# Mutating a nanobody against a Paenibacillus RNA pyrophosphohydrolase

The target, an RNA pyrophosphohydrolase from Paenibacillus (possibly one domain of it): MEHSDKERQIIVTGGAIIRDQHNRILWQKRADSNDWGLPGGGMHAGETVEETMIREVKEETGLAVISSTLYAVYSGERLKYTYPGGDDVVFVMFIFDAVADLEDKIASDGKTLLFEDDDHESVTFVFYPIEEMNIEQINPAQRPLFEDLSQQDQQQGILRN

The starting nanobody: DVQLVESGGGSVQAGGSLRLSCAASGKTSDILVMGWFRQAPGKEREGVAAGTVKYGRTYYADSVKGRFTVSLDNAENTVYLQMNSLKPEDTALYYCAAIVNYAGGVLRAEYYDYWGQGTQVTVSS

The site centered on the target's strand residues I66 to T69, V99 and A100, bordered by helical E50 and I54 and by loops carrying Q21, V65 and D101 to E103. The nanobody approached through CDR2, around I66, and CDR3, around D101. Numbering is sequential along each chain and follows no antibody scheme.

All structures and effects described here were computed, not measured. Each candidate was compared with the template, the best design up to that point.

## R57→S and Y102→W

In CDR2, R57 hydrogen-bonded to the backbone of target V65. In CDR3, Y102 lay against target I66, V99, A100 and D101, hydrogen-bonding to the last. The predicted effect was neutral, and the template stayed. S57 made no lasting contact, while W102 covered the same patch and bonded to the A100 backbone instead. Either the old hydrogen bonds mattered little or the changes offset each other.

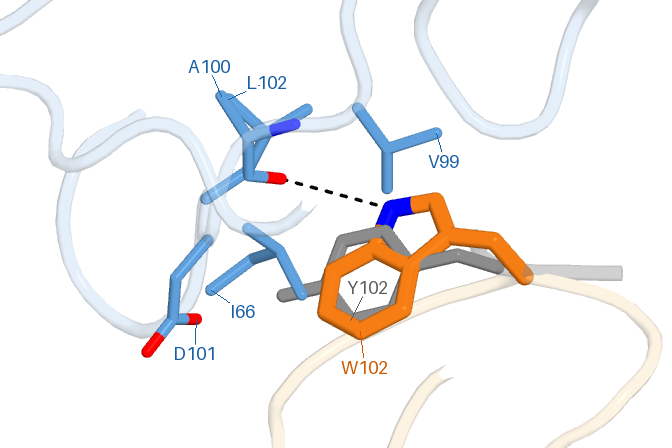
Y102→W beside target I66, V99, A100 and D101, with the old side chain gray, the new one orange and target residues blue. Dashes in these pictures mark polar contacts in a single prediction; the discussion ignores those that don't recur across predictions.

## Y55→F and Y102→W

Y55 of CDR2 rested on target E50, I54 and V65 to S67 and hydrogen-bonded to E50 and S68; Y102 covered the patch around target V99. This candidate underperformed in silico and could not be placed reliably. Since W102 had been tolerated before, the missing hydroxyl at 55 was the likelier cause in this background.

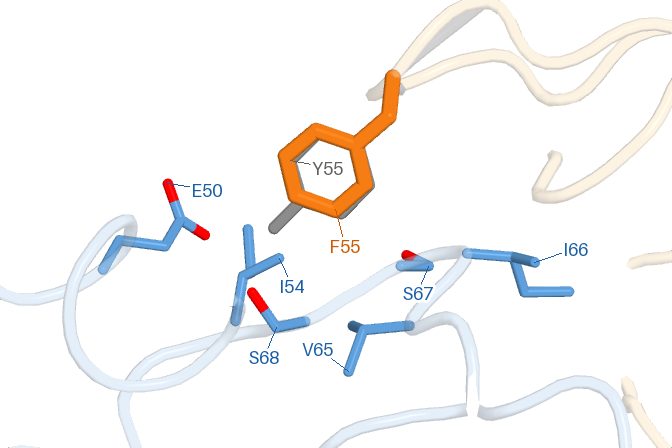
Y55→F among target E50, I54 and V65 to S68.

## K54→R and Y55→F

The nanobody's K54 formed a salt bridge with target E50 and bonded to the S68 backbone, the same residues its neighbor Y55 hydrogen-bonded to. Predicted affinity decreased sharply, and no dependable pose emerged. Arginine keeps the charge but has a broader tip, so the pair may have disturbed both polar anchors at once.

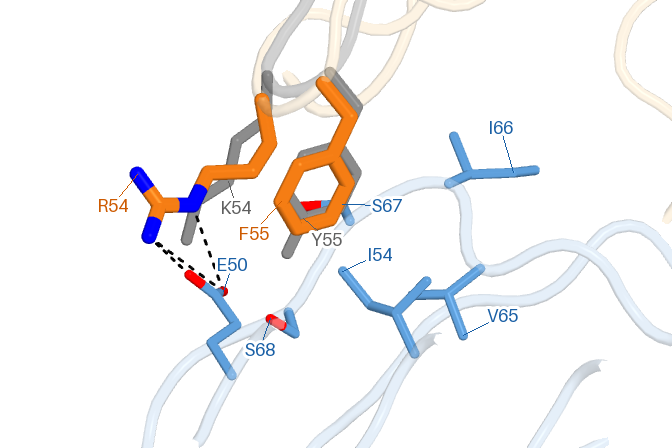
K54→R and Y55→F near target E50, I54 and S68.

## L32→V and G104→Q

L32 in CDR1 grazed target S67 and V99, and G104 in CDR3 just reached target D101. The calculation disfavored the pair and left the binding mode uncertain. Such faint contacts explain little, though replacing glycine may have restricted the CDR3 backbone.

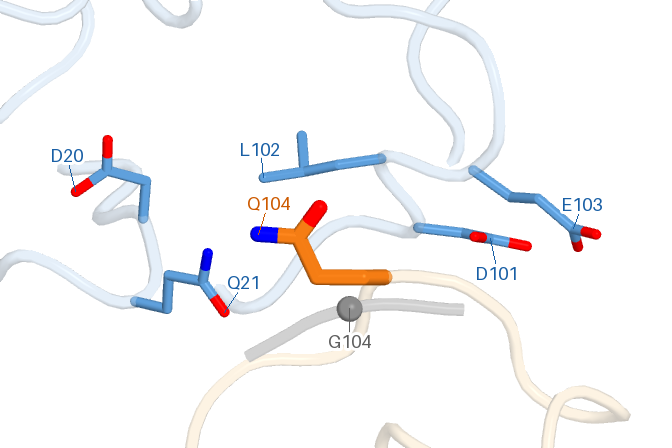
G104→Q near target Q21 and D101 to E103.

## T52→E and Y102→V

T52 of CDR2 leaned on target I66, as did the ring of Y102. The candidate was predicted to bind much worse, with no trustworthy structure. A carboxylate is a poor partner for isoleucine, and valine covers far less surface than a ring; either could have been responsible.

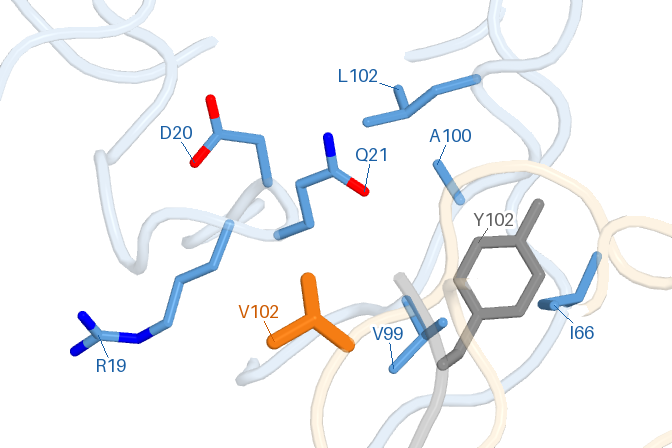
Y102→V with target I66, V99 and A100.

## R57→F and Y102→F

R57 offered its hydrogen bond to the target's V65 backbone, and Y102 its ring to the V99 patch and a hydrogen bond to D101. The predicted effect was strongly positive, and this became the template. F57 settled against target I54 and A64, and F102 kept contact with I66, V99 and D101. The nanobody's Y59 now hydrogen-bonded to target D101, while T52 left I66. Burying more nonpolar surface plausibly helped, though neither mutation was tested alone.

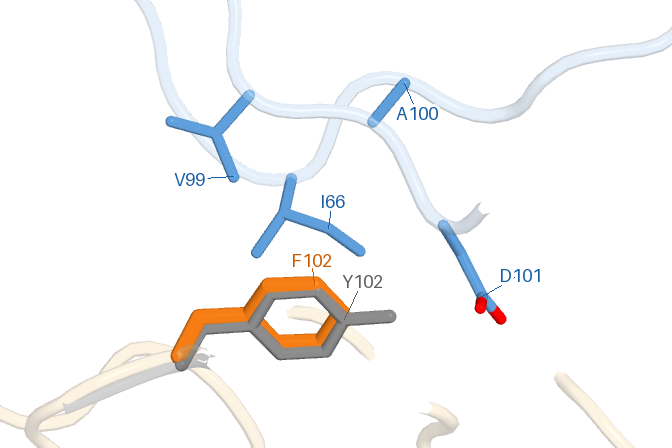
Y102→F at target I66, V99, A100 and D101, with the previous binder superimposed on the new pose.

## Y55→F and F57→L

Y55 still hydrogen-bonded to target E50 and S68, and F57 sat against target I54 and A64. Predicted affinity decreased. F55 kept its ring contacts without the hydrogen bonds, and L57 only brushed target V65 and I66. T52 regained target I66, but Y59 lost its bond to D101. Probably nothing made up for the smaller side chain and the lost polar contacts.

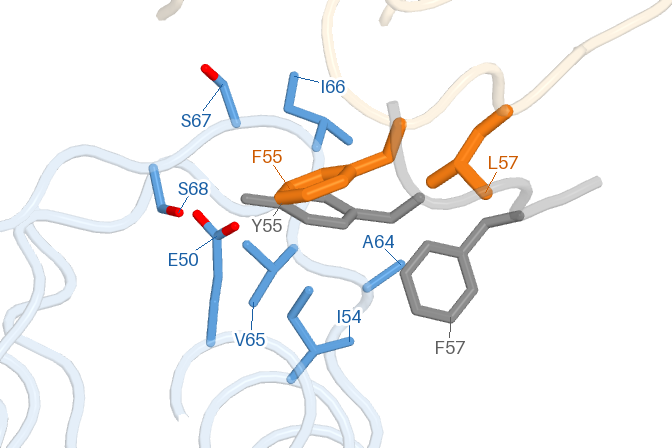
Y55→F and F57→L with target E50, I54 and A64 to S68.

## Y55→F and G105→Y

Y55 had its ring on target I54 and V65 to S67 and its hydrogen bonds to E50 and S68, while G105 in CDR3 scarcely reached target D101 and E103. This candidate outperformed the template in silico and replaced it.

The pose shifted. Y105 lay against target L102 and E103, and F55 kept I54 and V65 to S67 but left E50. T52 and F57 both met target I66, F57 gave up A64, and F102 moved from I66 and V99 toward D20 and Q21. Y55→F had previously appeared only in disfavored pairs, so the new surface from Y105 was the likelier benefit, perhaps in a pose less reliant on the hydroxyl at 55.

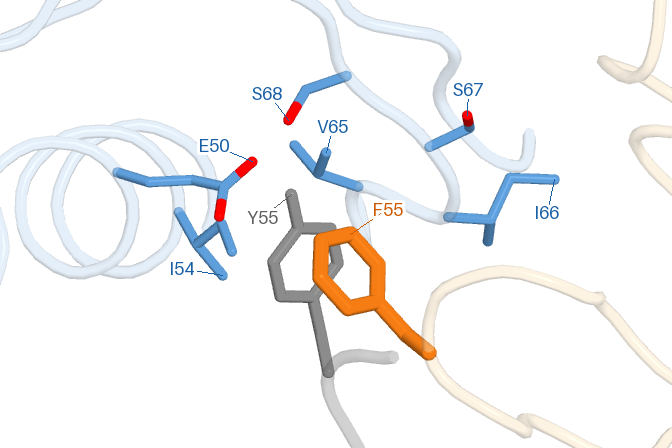
Y55→F against target E50, I54 and V65 to S68.

## F57→W and Y105→H

F57 now rested on target I66, and Y105 on target L102 and E103. The calculation strongly disfavored this pair and gave no reliable pose. Both positions stayed aromatic, so size and polarity seemed to matter: tryptophan may have crowded the strand, and histidine offers leucine a smaller, more polar face.

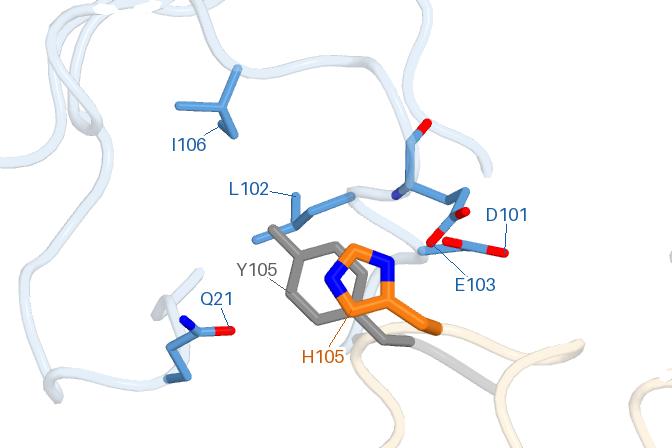
Y105→H near target L102, E103 and I106.

## K54→R and Y105→R

The nanobody's K54 held target E50 and the S68 backbone, and Y105 covered target L102 and E103. The candidate was predicted to bind far worse, and its placement was unresolved. Despite the nearby acids, arginine may have matched neither the lysine's geometry nor the tyrosine's flat surface.

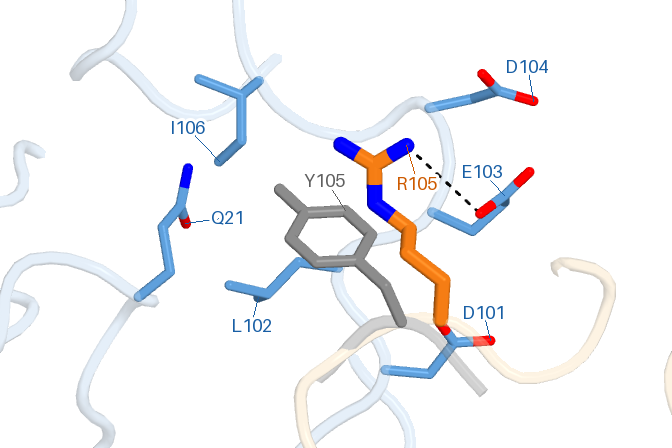
Y105→R beside target D101 to D104.

## F55→L and F102→Y

F55 lay across target I54 and V65 to S67, and F102 against target D20 and Q21. The predicted effect was strongly negative, with no credible pose. Leucine may have underfilled the hydrophobic patch. Tyrosine had been accommodated at 102 originally, but its hydroxyl might not suit the shifted pose.

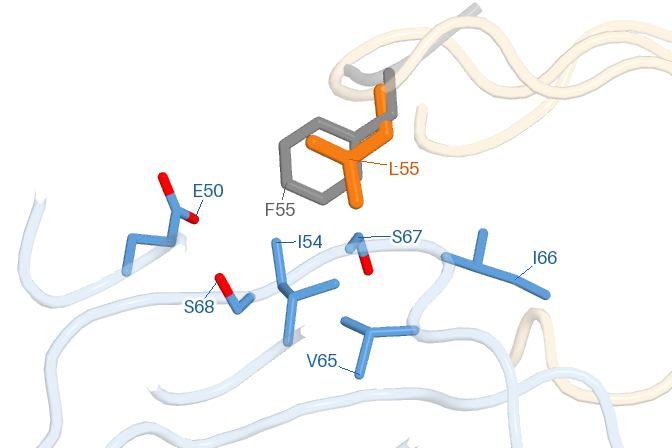
F55→L among target I54 and V65 to S67.

## L32→R and Y59→F

L32 lightly touched target S67, while Y59 of CDR2 leaned on target D101 and hydrogen-bonded to it. This pair underperformed badly in silico. F59 contacted target I66 instead, R32 only skimmed V99, and F55 lost V65. Depriving D101 of a polar partner was a plausible cost, as was adding a charge beside valine.

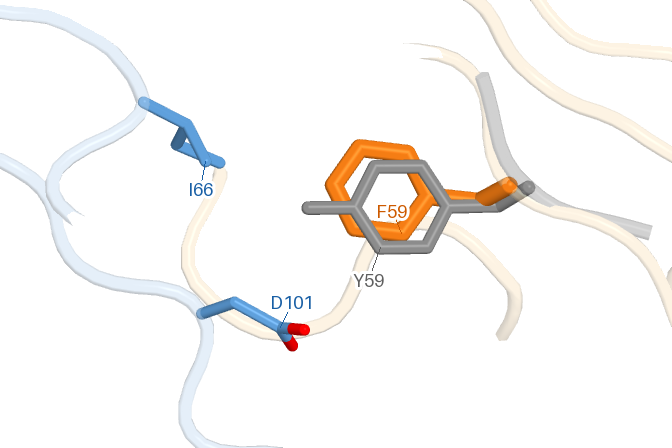
Y59→F with target I66 and D101.

## R108→V and Y111→L

In CDR3, R108 formed a salt bridge with target E103, and Y111 rested on target Q21. Predicted affinity fell steeply, and the complex could not be modelled with confidence. Valine cannot pair with glutamate and leucine lacks the ring, so both contacts probably suffered.

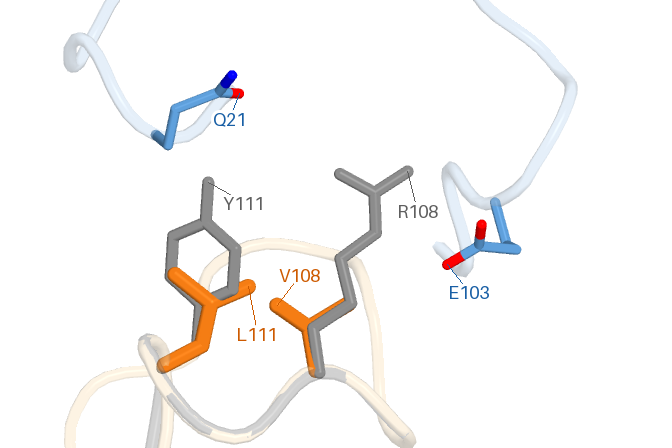
R108→V and Y111→L near target Q21 and E103, with the candidate superimposed on the template's pose.

## Y59→K and Y111→D

Y59 hydrogen-bonded to target D101, and Y111 lay against target Q21. The candidate was heavily disfavored by the calculation and had no well-defined pose. Lysine could in principle pair with D101, but aspartate at 111 removed a ring and added negative charge near an acidic surface, which may have masked any benefit.

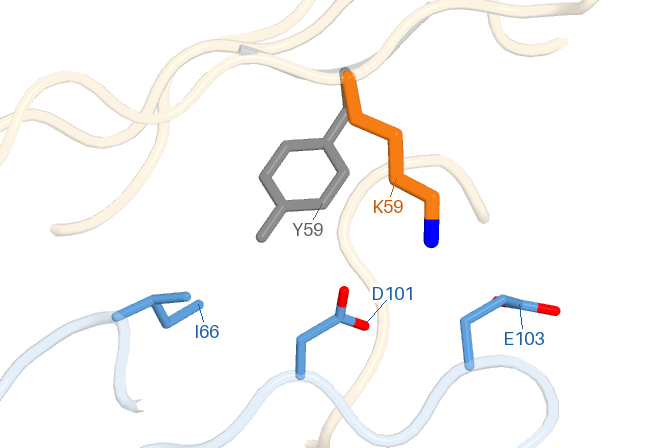
Y59→K near target I66, D101 and E103, with the candidate superimposed on the template's pose.

## F55→L and A103→G

F55 covered target I54 and V65 to S67, while A103 of CDR3 made only glancing contact with target I66, V99 and A100. Binding was predicted to be much worse, and the pose was uncertain. This repeat with leucine suggested that 55 needs a ring, although glycine may also have loosened CDR3.

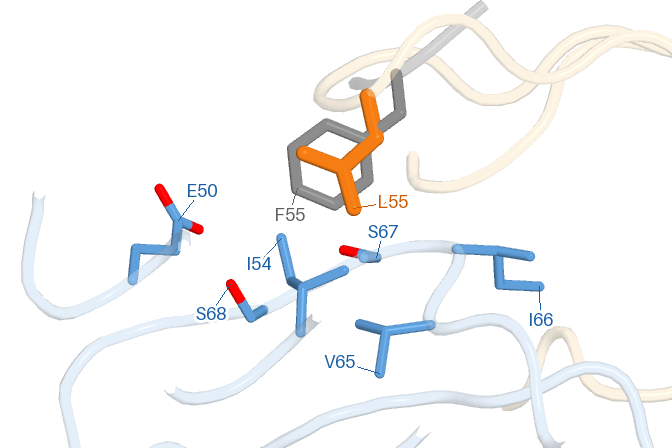
F55→L beside target E50, I54 and V65 to S68.

## F102→Q and Y111→S

F102 and Y111 both met target Q21, and F102 also reached D20. The predicted effect was large and negative, leaving no reliable structure. Smaller polar side chains probably could not replace the broad contact these rings made with the target loop.

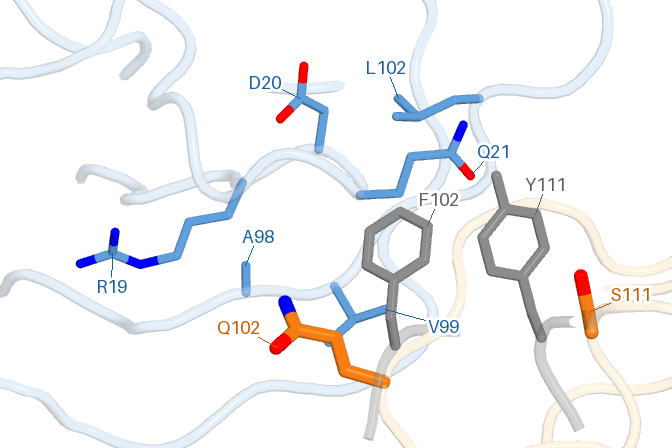
F102→Q and Y111→S around target R19, D20 and Q21.

## L32→I and Y59→R

L32 grazed target S67, and Y59 hydrogen-bonded to target D101. The calculation favored this candidate, which became the template. I32 remained marginal, whereas R59 formed a salt bridge with target D101 and lay along E103. T52 gained a hydrogen bond to the target's I66 backbone, F55 reached S68 and F57 reached D101, though K54 lost its salt bridge to E50. The contacts point to arginine complementing the acidic loop, but a contribution from I32 cannot be excluded.

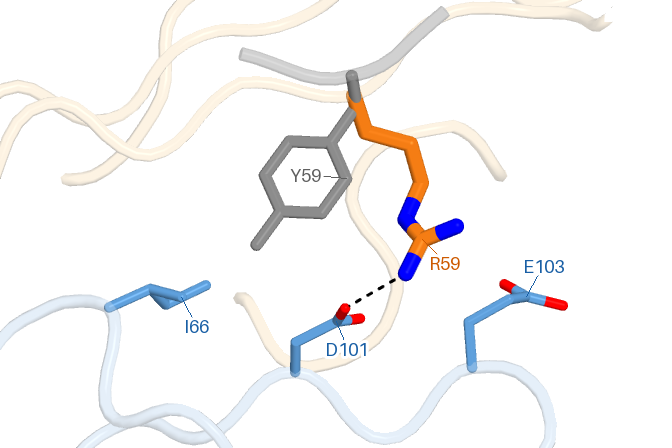
Y59→R with target I66, D101 and E103.

## F57→L and Y105→R

F57 spanned target I66 and D101, and Y105 lay on target L102 and E103. The pair fell far short of the template in silico and could not be positioned reliably. Each mutation had already appeared in a disfavored candidate, consistent with a preference for six-membered rings at both positions.

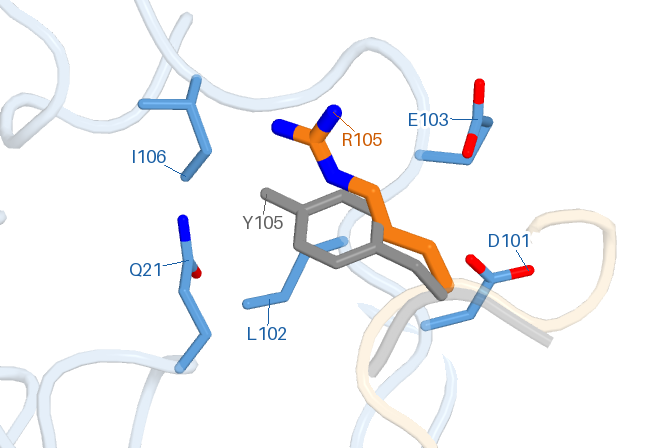
Y105→R near target Q21 and D101 to E103.

## The final design and what the target wants

The best design carried L32→I, Y55→F, R57→F, Y59→R, Y102→F and G105→Y. It was predicted to bind far better than the starting nanobody, with a confidently modelled interface.

Its sequence: DVQLVESGGGSVQAGGSLRLSCAASGKTSDIIVMGWFRQAPGKEREGVAAGTVKFGFTRYADSVKGRFTVSLDNAENTVYLQMNSLKPEDTALYYCAAIVNFAGYVLRAEYYDYWGQGTQVTVSS

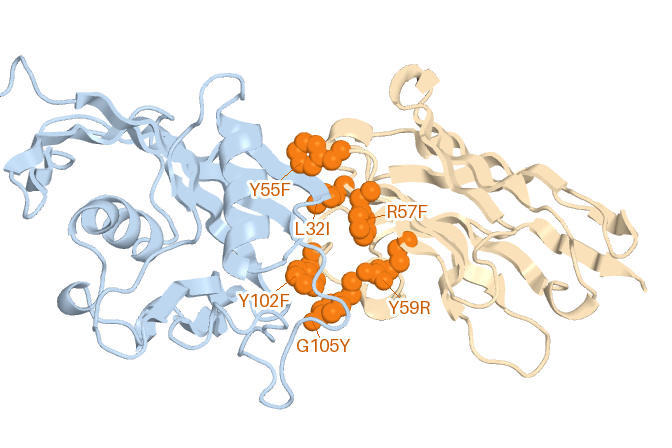
The final complex, with the target pale blue, the nanobody pale orange and the side chains that differ from the start as orange spheres.

Because mutations came in pairs, preferences at single positions are inferences. On the hydrophobic patch around target I54, V65 and I66, the predictions favor phenylalanines at nanobody positions 55 and 57, with T52 and K54 hydrogen-bonding to the target backbone at I66 and S68. Phenylalanine at 55 was favored only once Y105 accompanied it.

For the target's acidic loop, they favor arginines at 59 and 108, paired with D101 and E103, and tyrosine at 105 against L102 and E103. The backbone of the nanobody's G104 hydrogen-bonds to that of target L102, and the rings of F102 and Y111 cover target Q21.

The predictions argue against replacing these rings with aliphatic or smaller polar residues, against tryptophan at 57 or arginine at 54 or 105, and against new acids at 52 or 111. Overall, they favor well-fitted aromatic surfaces, with positive charge placed where it can reach D101 and E103.